Scientist: The target is a Roadblock/LAMTOR2 domain-containing protein from Litoreibacter roseus.

Target sequence: MKIVEILDQIETAFPTCHTIAFADLSTKMVLCTSSSTDVRQEDLDKLCTTMTTALDGKIASLASAEPTVEAMVFGTENVTVYLRDGDELADGLCCVCSTDVDFGALMSSAREALSQIAAQP

Starting minibinder: VRFPPNARLIFEDPPADEAEFRLYEAVFRSRSGRFSIVYFSREAFEEFERTRPDVLRRLLAYIAAEAQ

Folding the sequences together gives this model.
């Protein structure tokens, strides 16, 4: 299954998620977005920067000596979830969704997506 | 709003490049060992308390379930 199809499964399950992106955190580059994701490259670059700050920034590092692998950032209209997994924690996933989303269900689907991506040949 | 006792609330003056992640941070370790963190901007937290306390309740329920 292609990575875009894995991302599209999240979008189908959670239609209030309007941005879904998979990134290589070692290069800080978005590699793939879901088919319905319609954002400018500037916005994708910001997602990579924000993901790195939320997971690896000073706040996260002071909070735990172990790597942070899941973050939720609440804005006034949406919540953005960031997850990382895989070798060297380099596989990054971001979902920008309305605050009405079921947080537990979303995070479970995002974890499954990263597991499926890691299983790709 | 009060976070569950198994979530740690961190209050620090954030660095300038992380200013958007301040006010309330909940850090918890899931039962599977994953470290998770939740960030609010000040505006988002104040808005949710005033107009959408249901969002905060659902978040606290999620944190409690994950931190068991």
């Amino acid at each position: 299954m292609k990575i875009v199809e894995i991302l599209d499964q999240i979008e189908t399950a959670f239609p209030t998620c309007h941005t879904i992106a998979f990134a290589d955190l070692s290069t800080k580059m978005v590699l793939c977005t879901s088919s319905s994701t319609d954002v400018r490259q500037e916005d994708l670059d910001k997602l990579c920067t924000t993901m790195t700050t939320a997971l690896d920034g000073k706040i996260a590092s002071l909070a735990s000596a172990e790597p942070t692998v899941e973050a939720m950032v609440f804005g006034t209209e949406n919540v953005t979830v960031y997850l990382r997994d895989g070798d060297e924690l380099a596989d990054g996933l971001c979902c920008v969704c309305s605050t009405d989303v079921d947080f537990g269900a979303l995070m479970s689907s995002a974890r499954e997506a990263l597991s499926q991506i890691a299983a790709q040949p | 709003v009060r976070f569950p006792p198994n979530a740690r609330l961190i209050f620090e003056d954030p660095p300038a490049d992380e200013a958007e992640f301040r006010l309330y941070e909940a850090v918890f370790r899931s039962r599977s060992g994953r470290f998770s963190i939740v960030y609010f901007s000040r505006e988002a937290f104040e808005e949710f308390e005033r107009t959408r306390p249901d969002v905060l309740r659902r978040l606290l329920a999620y944190i409690a379930a994950e931190a068991q």

Colleague: All structures and outcomes here are computed, not measured, and real binding may differ.

Scientist: The first trial is F35P. The binder's Phe35, in its second strand, touches target Ser64 and Glu66 and forms backbone hydrogen bonds with Val69 and Glu70. What is the expected affinity change?

Colleague: None to speak of. Proline keeps those bonds and the Glu66 contact, so the ring seems dispensable. The starting design remains the incumbent.

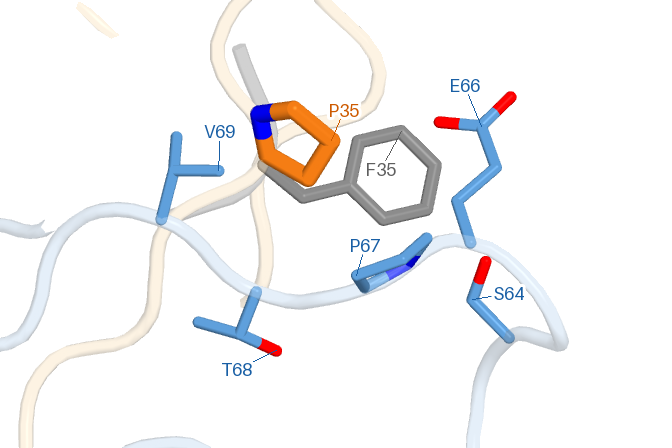
F35P near target Ser64, Glu66 and Val69, with the old side chain gray, the new one orange and target residues blue. The close-ups each come from a single predicted structure, whose polar contacts are dashed; the text goes by what most predictions agree on, which may be fewer bonds.

Scientist: Next is E12S/F48Y/Y62H. Glu12 grazes target Leu62, Phe48 lies against Phe74, Thr76 and Thr99, and Tyr62 contacts Met72, Phe103, Gly104, Met107 and Arg111. Does predicted binding drop?

Colleague: No, it holds steady. Tyr48 gains a hydrogen bond to the target's Gly75 backbone, while His62 retains only Phe103. Gain and loss may cancel. The incumbent stays.

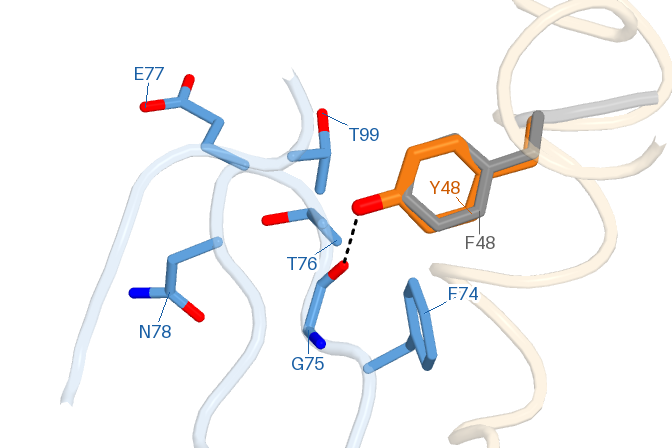
F48Y beside target Phe74, Gly75 and Thr99.

Scientist: Tyr39, in the binder's second strand, touches target Ala54, Ile59 and Val73 and hydrogen-bonds to Ala54's backbone. If I introduce Y39Q, does modelled binding go down?

Colleague: Yes, it drops. Glutamine keeps the hydrogen bonds but packs against only Val73. A flexible polar side chain probably suits this nonpolar patch poorly.

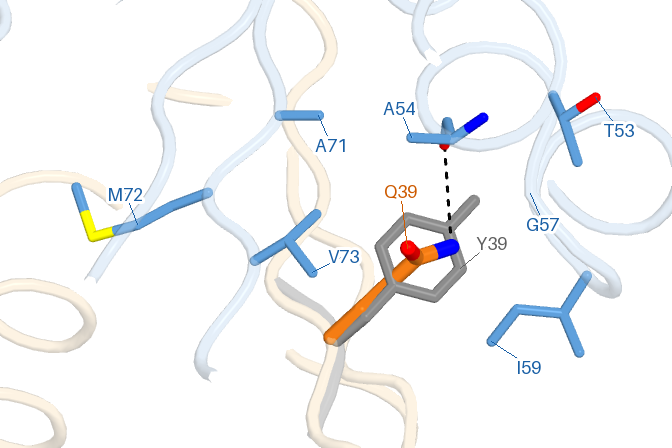
Y39Q among target Ala54, Ile59 and Val73.

Scientist: Take F40I/A44L/R57A. Phe40 touches target Phe74, Ala44 in the first helix meets Gly75 and Thr76, and Arg57 has no lasting contact. How does expected affinity change?

Colleague: It increases, making this the incumbent. Ile40 still touches Phe74, and Leu44 now reaches it too, though the binder's Phe48 and Leu59 lose some contacts. Nonpolar side chains may fit better around that ring, but no single edit can take credit.

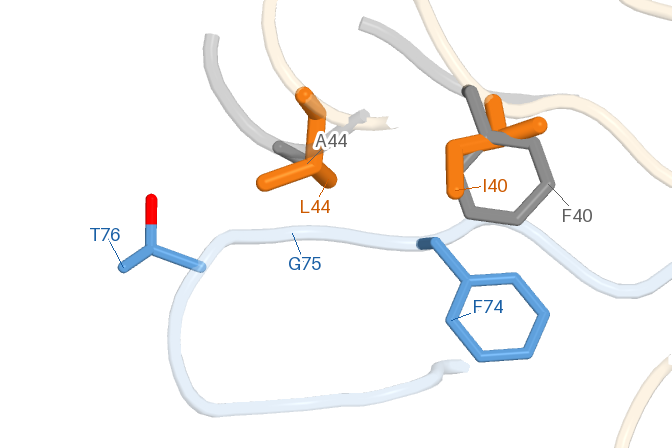
F40I/A44L beside target Phe74, Gly75 and Thr76.

Scientist: Judge D17Y/R58L. Asp17 forms a salt bridge with target Lys58. The binder's Arg58, in its second helix, hydrogen-bonds to the backbone of Thr99 and Val101 and touches Asp100 and Phe103. Does predicted binding drop?

Colleague: Yes. Tyr17 only brushes Lys58, Leu58 keeps just Phe103, and the binder's Arg52 loses its salt bridge to Asp100. Leucine's side chain cannot donate hydrogen bonds, which probably matters, though either edit could contribute.

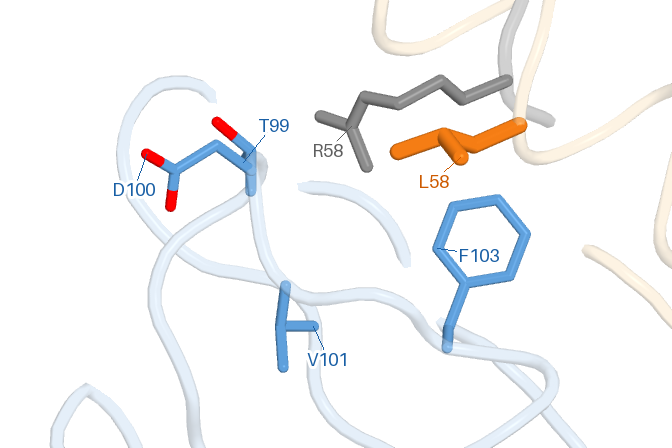
R58L facing target Thr99, Asp100, Val101 and Phe103.

Scientist: Arg29, in the binder's first strand, forms a salt bridge with target Glu66. With R29K, does computed binding go down?

Colleague: No, it holds steady. Lysine makes no lasting contact, suggesting the bridge adds little. We keep the incumbent.

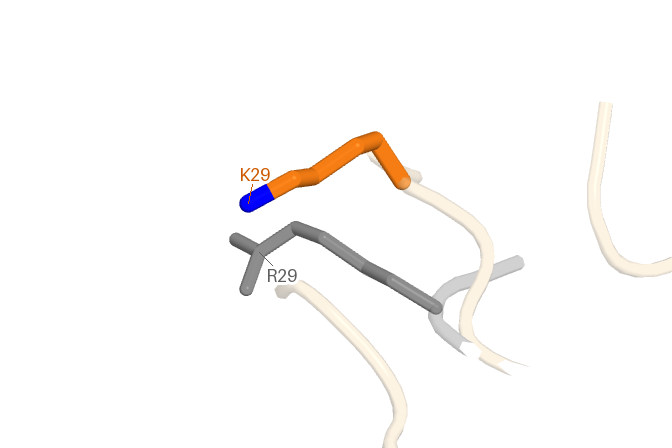
R29K, with the old binder overlaid on the new pose and no target residue near enough to draw.

Scientist: Now F11Y/I37A/R52I. Phe11 has no regular target contact, Ile37 rests against target Thr68 and Ala71 while pairing with Glu70 and Met72, and Arg52 bridges to Asp100. What is the expected affinity change?

Colleague: A large decrease, and the binder can no longer be placed reliably. Shrinking Ile37 could leave a cavity, and isoleucine at 52 cannot form a salt bridge, but the cause is unresolved.

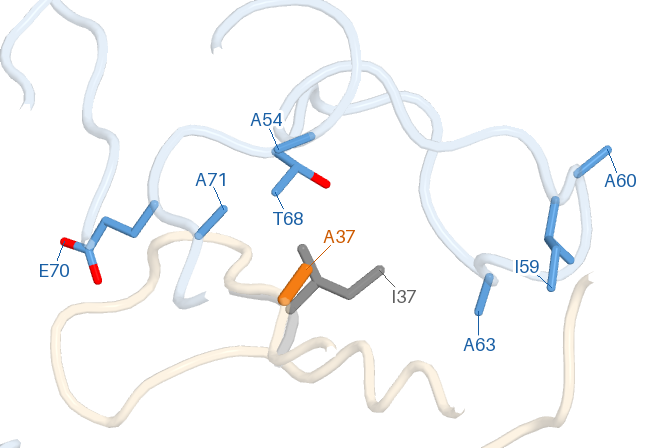
I37A near target Thr68, Glu70 and Ala71.

Scientist: Judge F35P on the present incumbent, where Phe35 still touches target Ser64 and Glu66. Does predicted binding drop?

Colleague: No, it is about level, so the edit is not kept. Proline touches Glu66 and Pro67, and the backbone pairing survives, which is probably what counts.

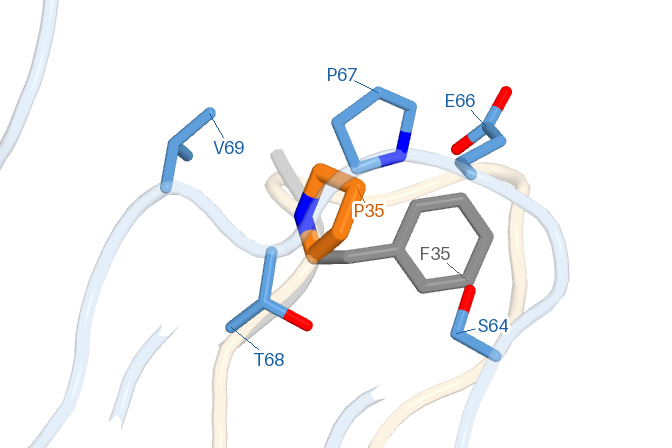
F35P beside target Ser64, Glu66 and Pro67.

Scientist: Suppose I introduce D17N/R29S/F35Y. Asp17 and Arg29 bridge to target Lys58 and Glu66, and Phe35 sits as before. Does modelled binding go down?

Colleague: No, it holds steady, and the incumbent stands. Both bridges vanish, while Tyr35 packs as phenylalanine did but drops the backbone bond to Glu70. Those two charge pairs look expendable.

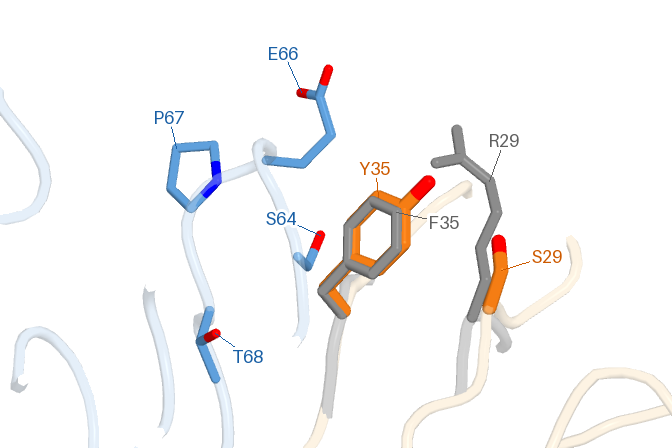
R29S/F35Y near target Ser64 and Glu66.

Scientist: Next is Y39T. Tyr39 still contacts target Ala54, Ile59 and Val73, and pairs through its backbone with Met72 and Phe74. What happens to expected affinity?

Colleague: It increases, and this becomes the incumbent. Threonine keeps only the backbone bonds, while the binder's Ile10, Leu23 and Glu25 gain contacts with target Ile59, Lys58 and Gly57, respectively. Unlike glutamine, threonine is short and branched near the backbone, which favors strands and may let its neighbors settle closer.

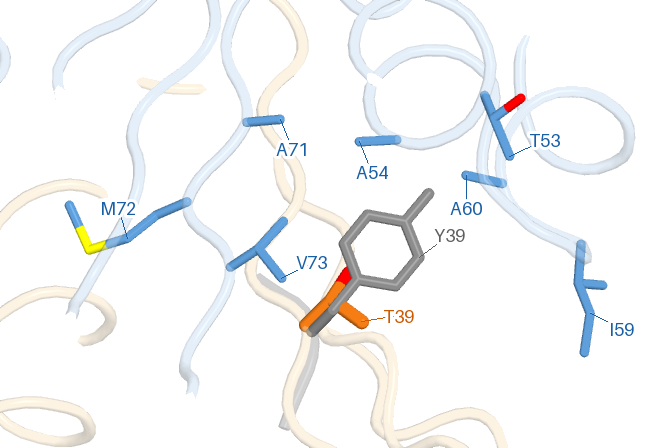
Y39T near target Ala54, Ile59 and Val73.

Scientist: Judge E12R. Glu12, in a binder loop, just grazes target Ile59. Does predicted binding drop?

Colleague: No, it holds steady. Arginine finds no stable partner, so charge here seems unimportant. The incumbent stays.

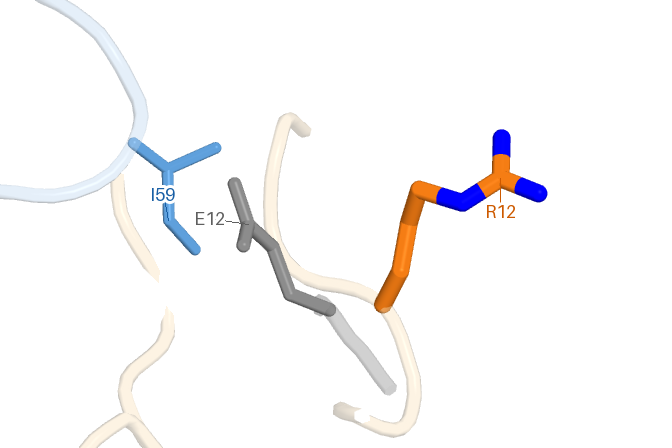
E12R near target Ile59.

Scientist: The binder's Ile10, Val27 and Leu59 touch target Ile59, Ala60 and Phe74, respectively. If I introduce I10W/V27Y/L59I, does computed binding go down?

Colleague: No, it barely moves, so none is kept. Trp10 adds target Lys58, Tyr27 adds Ile59 and a hydrogen bond to Ser64, and the binder's Ile59 adds Phe103. But its Val55 and Arg58 lose packing, perhaps offsetting those gains.

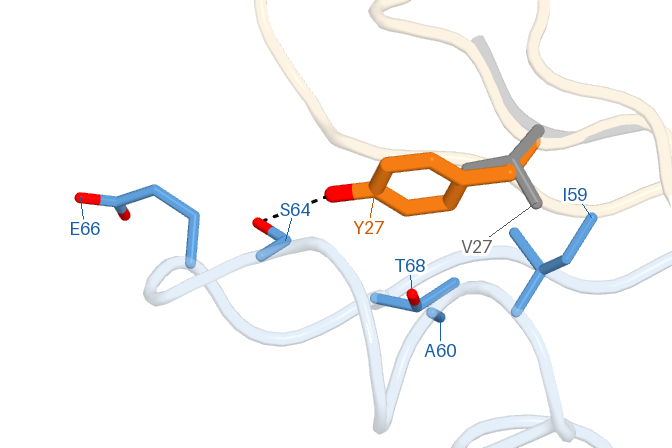
V27Y beside target Ile59, Ala60 and Ser64.

Scientist: Consider E12P/F35P. Glu12 grazes target Ile59, while Phe35 touches Glu66 and pairs with Val69 and Glu70. What is the expected affinity change?

Colleague: An increase, giving a new incumbent. Pro12 has no lasting contact and Pro35 keeps the same partners, so contacts don't explain it. Prolines may stiffen the binder in a useful shape. F35P alone was neutral, but on earlier designs, so the credit is uncertain.

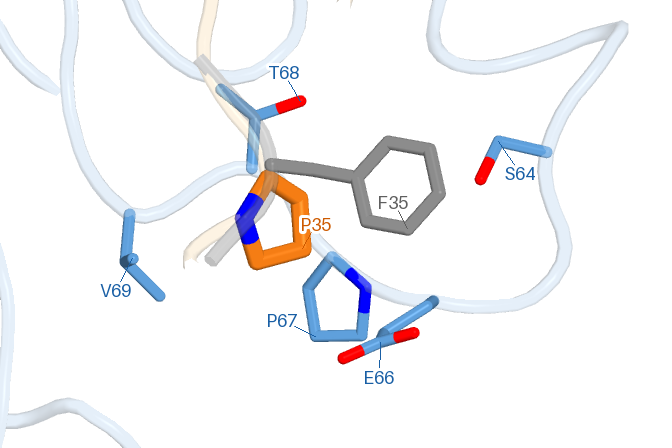
F35P beside target Glu66 and Val69.

Scientist: Judge R58K/L59F. Arg58 now hydrogen-bonds to the backbone of target Thr99, Asp100 and Val101, and Leu59 touches Phe74. Does predicted binding drop?

Colleague: Yes, sharply. Lysine keeps those bonds, losing only the packing against Asp100, and Phe59 still touches Phe74. Such small contact changes hardly explain the fall. Arginine's broad, flat tip may matter, or phenylalanine may crowd the site.

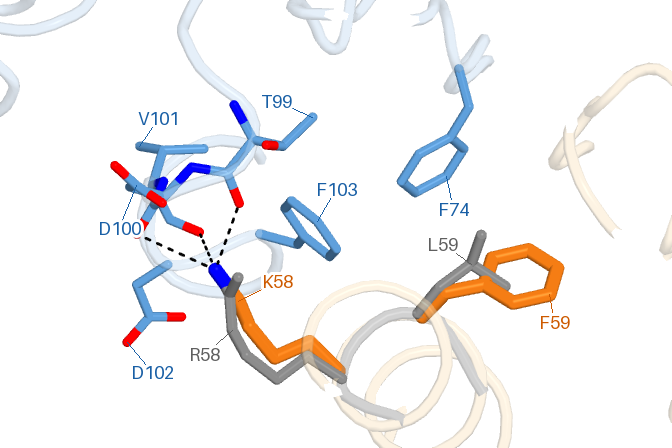
R58K/L59F near target Phe74, Thr99, Asp100 and Val101.

Scientist: Thr39 pairs with target Met72 and Phe74, and Tyr62 lies against Met72, Phe103 and Gly104. With T39I/Y62R, does modelled binding go down?

Colleague: Yes, steeply, and no trustworthy pose emerges. Arginine would put a positive charge on a nonpolar patch near target Arg111, and isoleucine is bulkier than threonine. Either could be responsible.

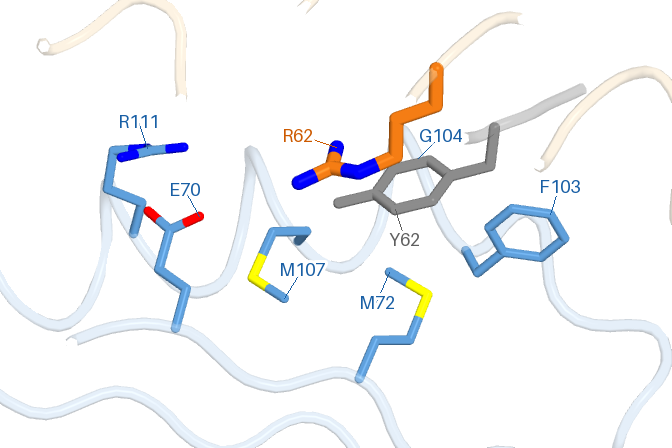
Y62R near target Met72, Phe103 and Arg111.

Scientist: Now R58Y. Arg58 bonds to the target backbone from Thr99 to Val101 and touches Asp100 and Phe103. What is the expected affinity change?

Colleague: A large decrease. Tyrosine hydrogen-bonds to Asp102 and touches Phe103, but the backbone bonds disappear, as does the bridge from the binder's Arg52 to Asp100. This lone edit suggests the loop needs arginine's shape and multiple hydrogen-bond donors, consistent with the leucine and lysine trials.

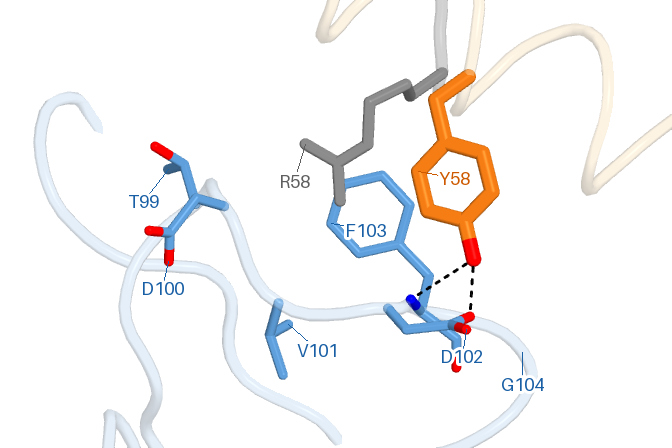
R58Y near target Asp100, Asp102 and Phe103.

Scientist: Which design is best overall?

Colleague: The one carrying E12P/F35P/Y39T/F40I/A44L/R57A. It is predicted to bind far better than the start, with a confidently modelled interface.

Final sequence: VRFPPNARLIFPDPPADEAEFRLYEAVFRSRSGRPSIVTISRELFEEFERTRPDVLARLLAYIAAEAQ

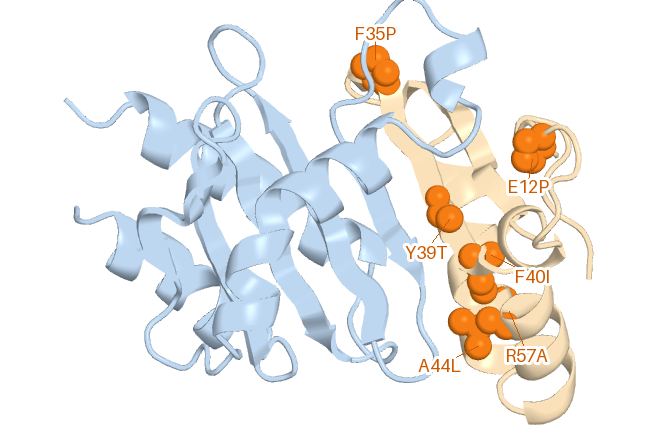
The final complex, with the target pale blue, the binder pale orange and side chains that differ from the start as orange spheres.

Scientist: So what does this target want from a binder?

Colleague: The predictions favor a strand, binder residues 35 to 39, paired backbone to backbone with the target between Val69 and Phe74. Proline fits at 35, and threonine does better than tyrosine or glutamine at 39. They favor aliphatic side chains around target Phe74, supplied by the binder's Val38, Ile40, Leu44, Val55 and Leu59, and above all arginine at 58, facing the Thr99 to Val101 loop.

On weaker evidence from combined edits, they favor keeping the binder's Ile37, Arg52 and a ring at 62, against target Met72 and Phe103. Charges at binder positions 12, 17 and 29 seem to matter little. Avoid replacing Arg58, and be wary of alanine at 37, isoleucine at 39 or 52, phenylalanine at 59 and arginine at 62, each part of a variant predicted to bind far worse.